A nanobody against Rosistilla acylphosphatase

The starting design is a 113-residue nanobody that sits against helices and a neighbouring loop of acylphosphatase from Rosistilla. All structures here are modelled, and variants are judged by computed predictions of the interface, not by measured affinity.

Target sequence: MERIEVFYRGHVQGVGFRYNACEQADGLVVTGWVQNLPDRRVQMVAEGSVGDLKELLRRIDFSMSGNIRDKSVAWQAATGQLAPFQIKH

Starting nanobody: DVQLQASGGGSVQAGGSLRLSCVASQNINSFYYMGWYRQVPGSQRERVALINSRGTYYAGSVEGRFTISRDNAKNSIYLQMNNLKPEDSAVYYCRAFLRRGYWGQGTQVTVSS

Modelled complex:
Amino acid sequence: MERIEVFYRGHVQGVGFRYNACEQADGLVVTGWVQNLPDRRVQMVAEGSVGDLKELLRRIDFSMSGNIRDKSVAWQAATGQLAPFQIKH
Amino acid sequence: DVQLQASGGGSVQAGGSLRLSCVASQNINSFYYMGWYRQVPGSQRERVALINSRGTYYAGSVEGRFTISRDNAKNSIYLQMNNLKPEDSAVYYCRAFLRRGYWGQGTQVTVSS
């Protein structure tokens, strides 16, 4: 079990990004959240198997490819304490 | 409101082929992506194939056998399904996404051994 913290930049707020990210997690075993930040970035924090986390990243990269200018990904030790993957307001 | 009309389902023996079509009520270049999902009774809908202006995405279970394509002039996407297996039997749904998700009516695919 691993953890990622991801920051997305681009045209990523007000476009259904968080809704899409949650849908792209369907069928994966992941916990965490996706959240709009005041500086116009989108933060994603997710915990799960390396395979599920990589697939989640792949799905979001594809489905929002026209909106994402860049992203940063940090791999971290999992806490095991996160709620099911959801939008955080 | 977005309307998606799927067609091309049917019954076929294992190893056979089918081609699904989905016509959108608006210009498909406006969507962030379109694609196909499928659902077996008692399960959630699962992603099969997606397409946008930059490329395609396939679920591992169908890669190499299924091909998604689009025709912008006809506002349509297609799913060519080759070497069909009994486990491909499902209701197939057309999907489009633009700020929210839109679903078409399902078309049944049945593959007999």
């Amino acid at each position: 079990m691993e953890r990622i913290e991801v920051f997305y930049r681009g045209h990523v707020q007000g476009v259904g990004f968080r809704y899409n990210a949650c849908e792209q997690a369907d069928g994966l075993v992941v916990t965490g959240w996706v959240q709009n930040l005041p500086d116009r970035r989108v933060q994603m924090v997710a915990e799960g198997s390396v395979g599920d986390l990589k697939e989640l990243l792949r799905r979001i990269d594809f489905s929002m490819s026209g909106n994402i200018r860049d992203k940063s990904v940090a791999w971290q030790a999992a806490t095991g304490q996160l709620a099911p993957f959801q939008i955080k307001h | 409101d977005v309307q998606l009309q799927a067609s091309g389902g049917g019954s076929v023996q294992a190893g056979g082929s089918l081609r699904l079509s989905c016509v959108a009520s608006q210009n498909i270049n406006s969507f962030y992506y379109m694609g196909w999902y499928r659902q077996v009774p008692g399960s959630q809908r699962e992603r099969v194939a997606l397409i946008n202006s930059r490329g395609t995405y396939y679920a591992g279970s169908v890669e190499g056998r299924f091909t998604i394509s689009r025709d912008n002039a006809k506002n349509s996407i297609y799913l060519q399904m080759n070497n069909l297996k009994p486990e491909d039997s499902a209701v197939y749904y057309c999907r489009a996404f633009l700020r929210r998700g839109y679903w078409g009516q399902g078309t049944q695919v049945t593959v007999s051994s």

Numbering runs sequentially along each chain, without an antibody scheme. In the binder's CDR1, Tyr32 rests against target Val15 and Met64, while Tyr33 hydrogen-bonds to the helix carrying Asn20, Glu23 and Gln24. Framework Arg47 also reaches this helix. CDR2 lies along the helical stretch from target Glu55 to Ser65, with binder Leu50, Asn52 and Tyr57 gathered around target Phe62. From CDR3, Arg95, Phe97 and Arg99 span the target from Glu23 to the loop at Val15. Each variant is compared with the parent, meaning the best design so far.

The binder is altered by asparagine in place of Tyr57, and its predicted grip on the target loosens. The tyrosine hydrogen-bonds to target Glu55 and Arg59 and lies against Arg58, Arg59 and Phe62, whereas the shorter asparagine reaches only Phe62. Binder Arg47 gains a salt bridge to target Glu55 and loses its hydrogen bond to the Glu23 backbone, a trade that apparently does not make up for the missing ring.

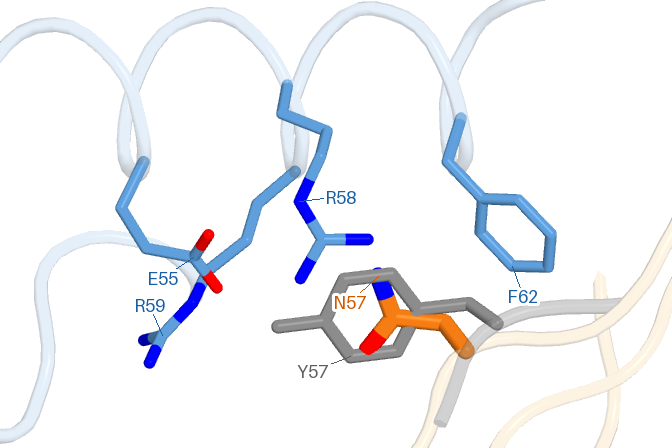
Asparagine (orange) in place of Tyr57 (gray), with target Glu55, Arg58, Arg59 and Phe62 in blue. Here and below, any dashes link polar atoms that lie close in one sampled model; the text goes by what most predictions agree on, which may be fewer bonds.

The form with leucine in place of Tyr33 is predicted to grip the target far less tightly, and it has no reliable binding pose. The parent's tyrosine touches target Ser63 and hydrogen-bonds to Asn20, Glu23 and Gln24. Leucine is shorter and wholly nonpolar, so it probably leaves this polar patch without a partner.

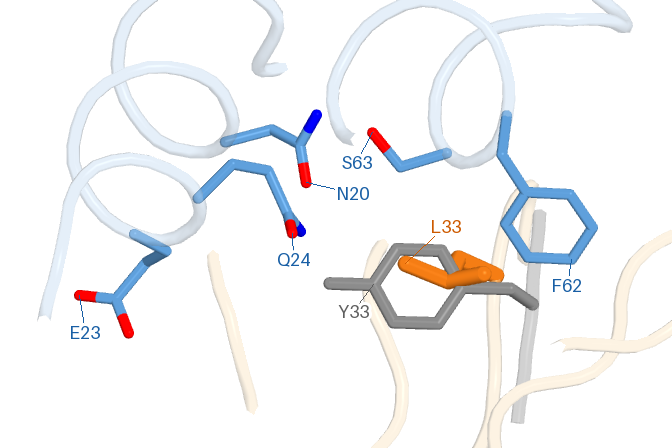
Leucine in place of Tyr33, near target Asn20, Glu23, Gln24 and Ser63.

The computed call for glycine in place of Arg95 is a large loss. Arginine forms a salt bridge with target Glu23, which glycine, lacking a side chain, cannot do. The variant cannot be placed with confidence, suggesting that this charge pair helps anchor CDR3.

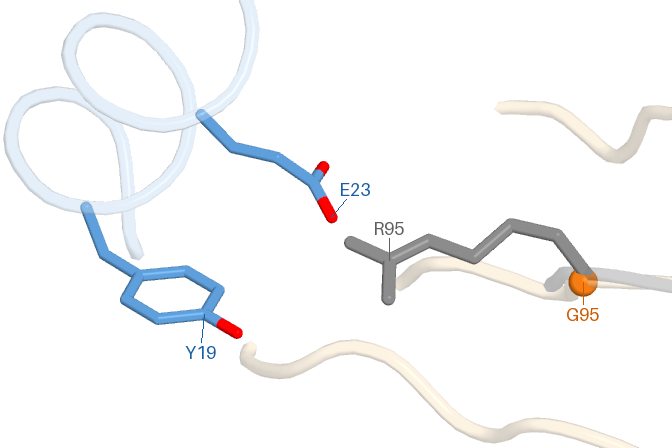
Glycine in place of Arg95, laid onto the parent's pose beside target Tyr19 and Glu23.

With methionine in place of Gly55, predicted affinity decreases sharply, and no dependable pose emerges. This CDR2 glycine only grazes target Phe62. There may be no room for a side chain, or the loop may need a backbone shape that glycine adopts more easily than other residues.

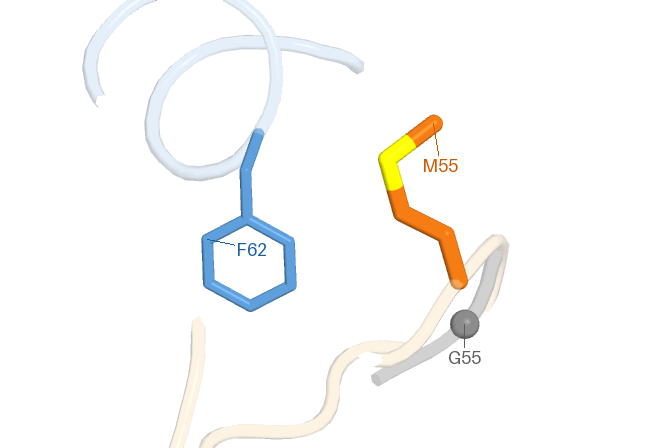
Methionine in place of Gly55, next to target Phe62.

In the variant with arginine in place of Tyr33, the modelled interaction is greatly weakened and the pose is uncertain. Arginine can donate hydrogen bonds and could in principle pair with target Glu23, yet it fares poorly, as leucine does. The site seems to need tyrosine's geometry, a rigid ring with a hydroxyl at its tip.

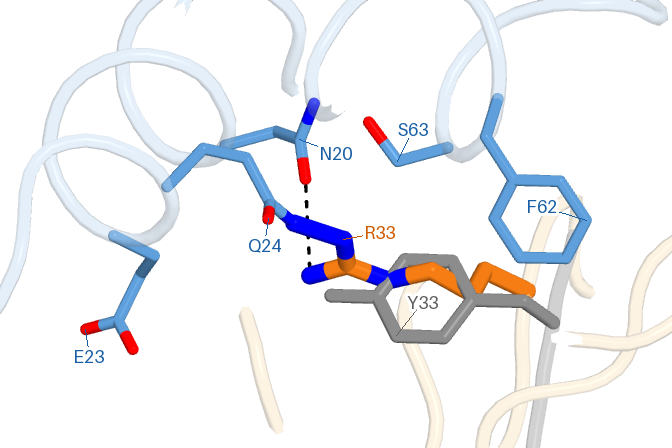
Arginine in place of Tyr33, near target Asn20, Glu23, Gln24 and Ser63.

With serine in place of Arg99, predicted binding is about the same, and the parent stays. Both residues touch Val15 in the target's loop. The arginine has no salt bridge to lose, so its charge and length probably contribute little.

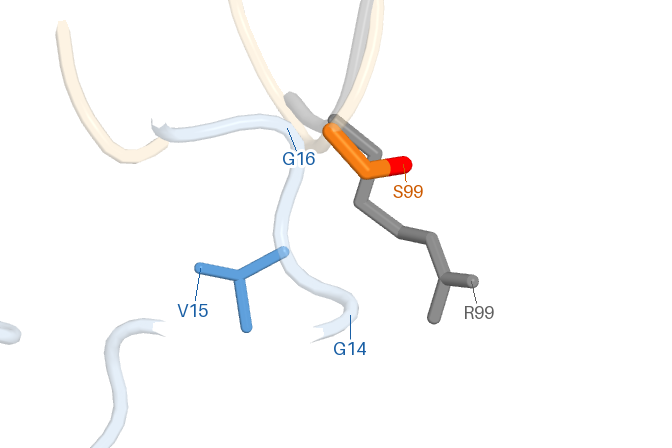
Serine in place of Arg99, beside target Gly14, Val15 and Gly16.

The binder is altered by leucine in place of Phe97, and its predicted grip becomes much looser. The CDR3 phenylalanine lies against target Gly16, Tyr19 and Asn20, whereas the leucine variant finds no convincing pose. Leucine is also hydrophobic, so the likely difference is the broad, flat face of the ring.

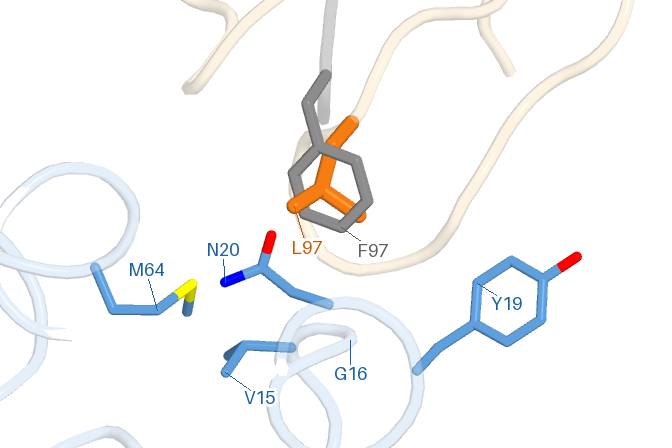
Leucine in place of Phe97, near target Gly16, Tyr19 and Asn20.

The form with arginine in place of Tyr57 is expected to hold the target far less tightly, with no trustworthy pose. The mutation removes the ring that lies against target Arg58, Arg59 and Phe62. It also brings positive charge toward those arginines, and repulsion may outweigh any attraction to nearby Glu55.

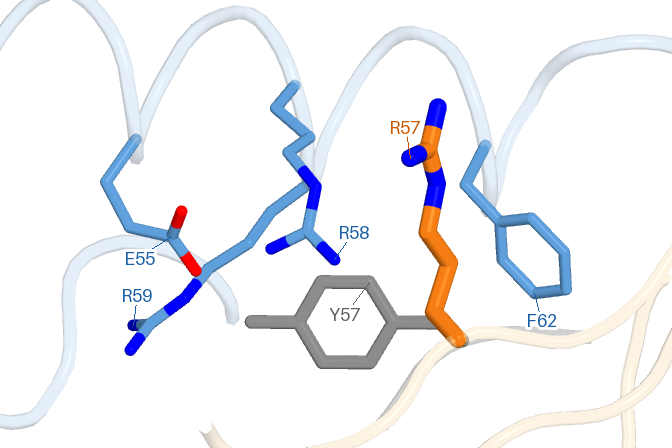
Arginine in place of Tyr57, laid onto the parent's pose by target Glu55, Arg58, Arg59 and Phe62.

The computed call for phenylalanine in place of Tyr57 is a gain, and this variant becomes the parent. The ring keeps its contacts with target Arg58, Arg59 and Phe62, while the hydrogen bonds to Glu55 and Arg59 go with the hydroxyl. Together with the asparagine and arginine results, this points to the aromatic ring as what matters. The contacts do not explain the gain itself, though the hydroxyl's bonds may not repay the cost of stripping water from it.

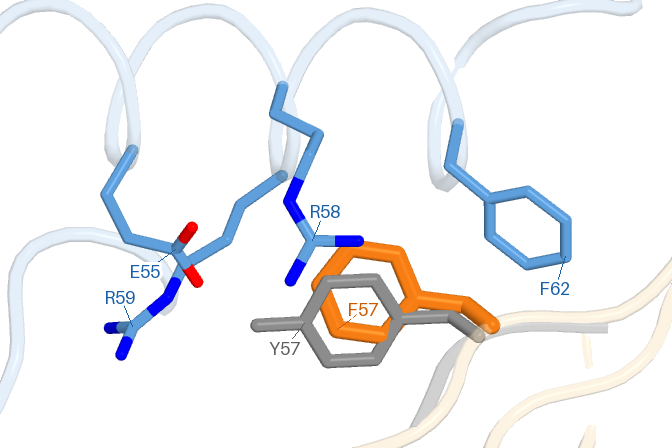
Phenylalanine in place of Tyr57, with target Glu55, Arg58, Arg59 and Phe62.

With tyrosine in place of Gly55, predicted affinity drops steeply. Glycine's light touch on target Phe62 gives way to a complex that cannot be modelled reliably. An aromatic ring could in principle stack with Phe62, but it seems to be accommodated no better than methionine.

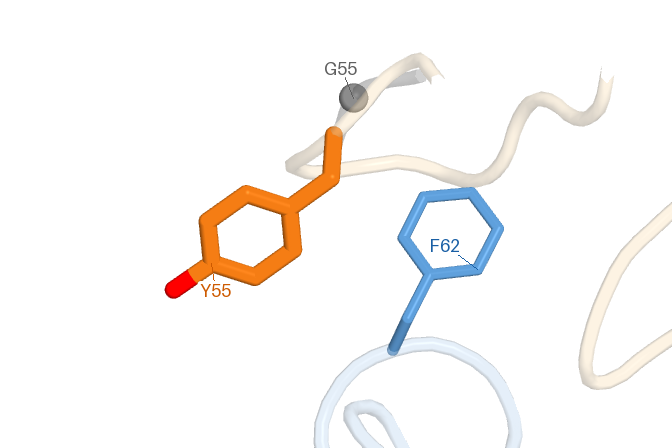
Tyrosine in place of Gly55, next to target Phe62.

In the variant with tyrosine in place of Arg99, the modelled interaction is essentially preserved, and the mutation is not kept. Tyrosine touches target Val15 just as arginine and serine do, and its ring picks up no new partner.

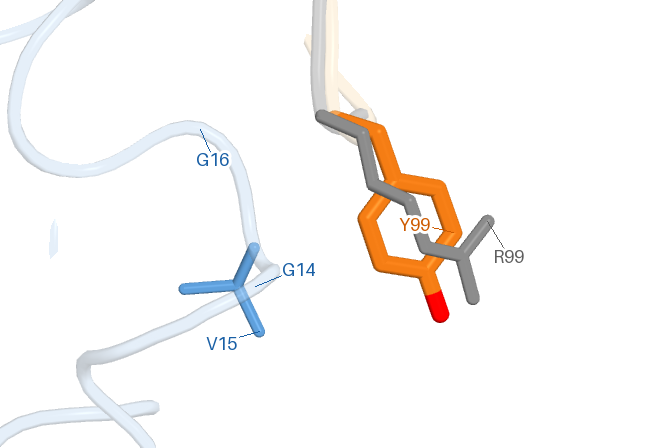
Tyrosine in place of Arg99, beside target Gly14, Val15 and Gly16.

With tryptophan in place of Gly55, predicted binding suffers badly, and the pose is unresolved. Where glycine just brushes target Phe62, the bulkiest side chain would plausibly crowd the helix or distort the binder's own CDR2.

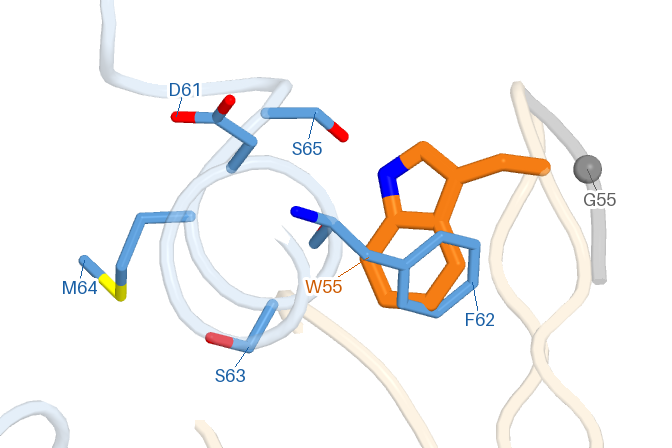
Tryptophan in place of Gly55, laid onto the parent's pose along target Asp61 to Ser65.

The binder, now carrying Phe57, is altered by leucine in place of Phe97, and its predicted grip again loosens greatly. No reliable pose replaces the ring's contacts with target Gly16, Tyr19 and Asn20. The improvement in CDR2 does not appear to make this CDR3 ring dispensable.

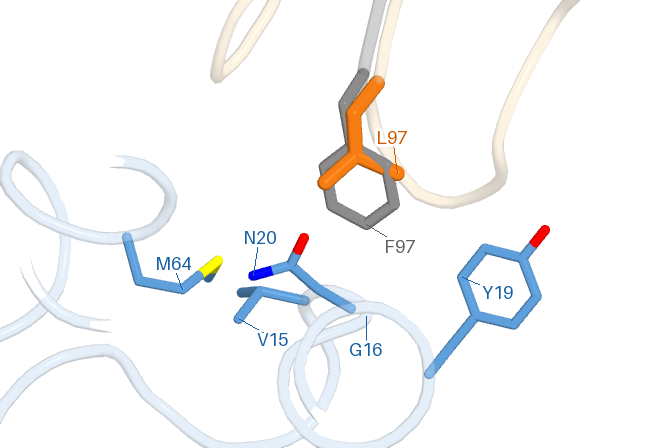
Leucine in place of Phe97, with target Val15, Gly16, Tyr19, Asn20 and Met64.

The form with leucine in place of Gly55 is predicted to bind far less tightly, and it has no settled pose. Flexible, aromatic and branched side chains have all fared alike next to target Phe62, which suggests that glycine's value lies in its small size or backbone freedom. A residue that makes little contact is not necessarily free to change.

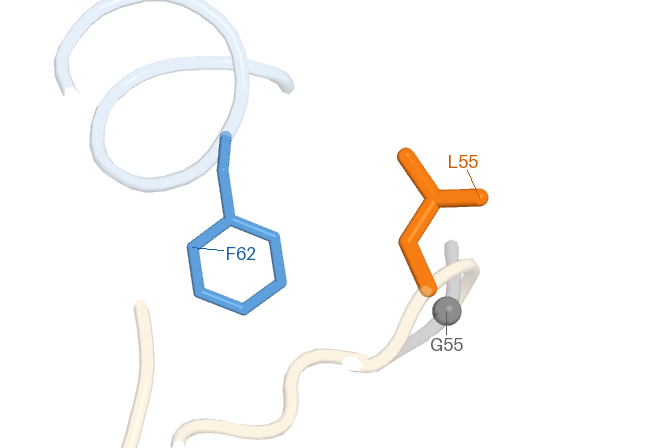
Leucine in place of Gly55, next to target Phe62.

The computed call for lysine in place of Arg95 is a gain, and this variant becomes the parent. Lysine keeps the salt bridge to target Glu23 that glycine cannot make, supporting a need for positive charge here. Elsewhere, binder Arg47 loses its hydrogen bond to the Glu23 backbone, and Phe97 no longer touches target Gly16. These changes do not account for the gain, though lysine's slimmer tip may fit more easily.

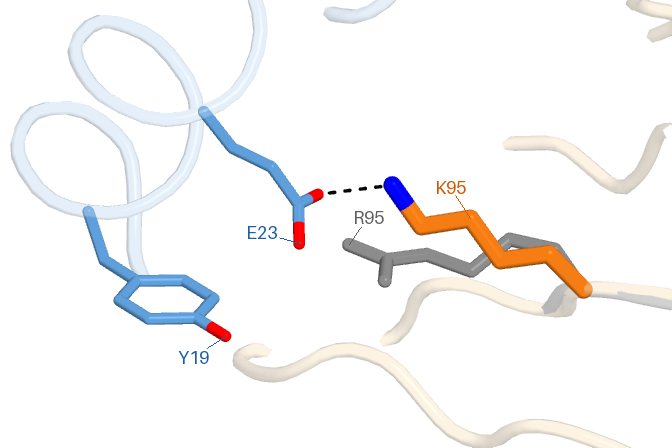
Lysine in place of Arg95, beside target Tyr19 and Glu23.

With lysine in place of Tyr33, predicted affinity falls a long way, leaving no credible pose. In this parent the tyrosine hydrogen-bonds to target Asn20 and Gln24 and rests against Ser63. As with arginine, a flexible, positively charged chain seems a poor substitute for a ring that holds a hydroxyl in position.

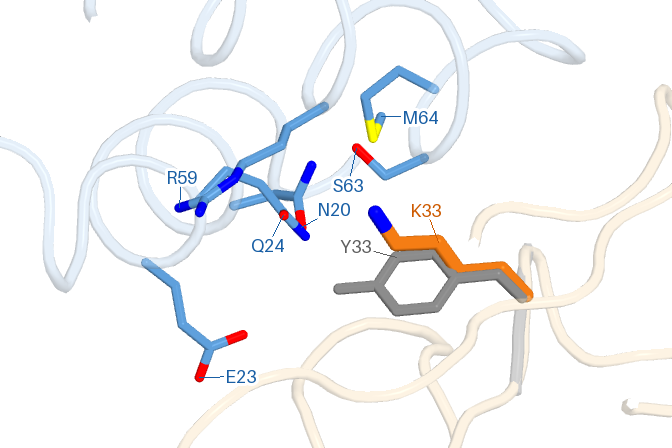
Lysine in place of Tyr33, laid onto the parent's pose near target Asn20, Glu23, Gln24 and Ser63.

In the variant with methionine in place of Leu50, the modelled interaction is strengthened, making this the new parent. Both CDR2 side chains lie against target Phe62, so no new partner explains the gain. Methionine is unbranched and flexible, with a sulfur that sits well against aromatic rings, and it may fit that surface more closely.

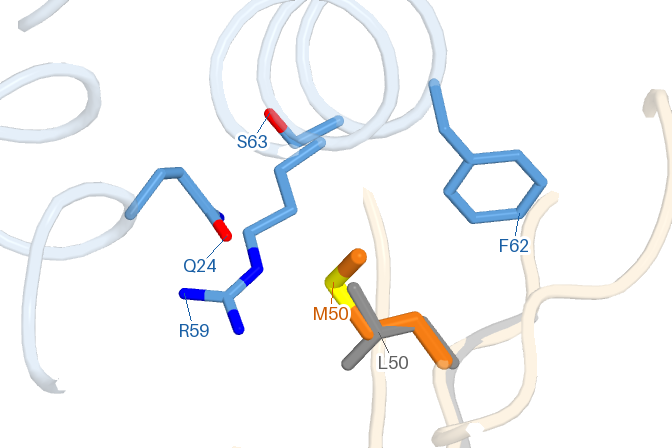
Methionine in place of Leu50, near target Gln24, Arg59, Phe62 and Ser63.

With tyrosine in place of Arg99, this time alongside Met50 and Lys95, predicted binding is again about the same, and arginine stays. Either residue touches target Val15, consistent with a contact that depends little on the kind of side chain.

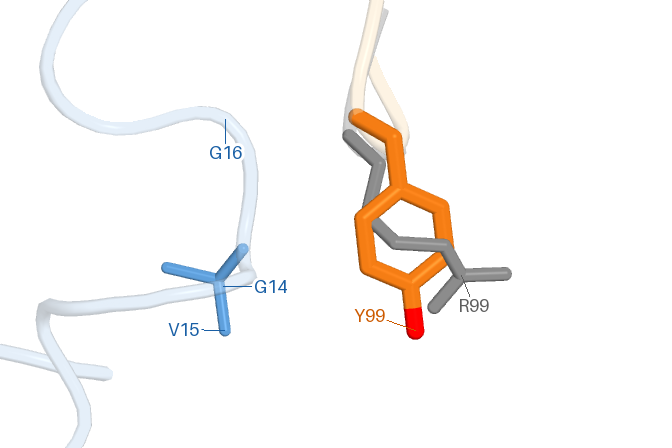
Tyrosine in place of Arg99, with target Gly14, Val15 and Gly16.

The best design overall carries methionine in place of Leu50, phenylalanine in place of Tyr57 and lysine in place of Arg95. It is predicted to bind far better than the start, with a confidently modelled interface. In that model, binder Arg47 regains its hydrogen bond to the backbone of target Glu23, and the backbone of binder Tyr58 hydrogen-bonds to target Arg58.

Final nanobody: DVQLQASGGGSVQAGGSLRLSCVASQNINSFYYMGWYRQVPGSQRERVAMINSRGTFYAGSVEGRFTISRDNAKNSIYLQMNNLKPEDSAVYYCKAFLRRGYWGQGTQVTVSS

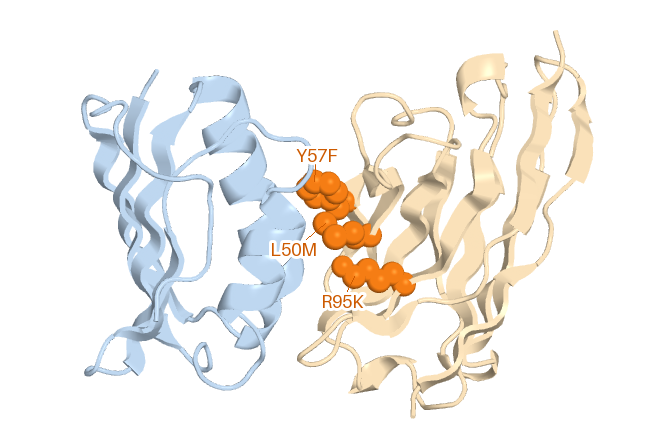
The final complex, with the target pale blue, the binder pale orange and the mutated side chains as orange spheres.

Against the target's helix at Tyr19 to Gln24, the predictions favor tyrosine at binder position 33 for hydrogen bonds to Asn20 and Gln24, phenylalanine at 97 against Tyr19 and Asn20, and a positive charge at 95 for Glu23, preferably lysine. Around target Phe62, they favor methionine at binder position 50, glycine at 55 and an aromatic ring at 57, with phenylalanine ahead of tyrosine. Binder Tyr32, Arg47, Asn52 and Arg54 also make contact but are untested, while position 99 tolerates arginine, serine or tyrosine. The predictions weigh against giving up the rings at 33, 57 or 97, removing the charge at 95, adding bulk at 55, or placing arginine at 57 beside the target's Arg58 and Arg59.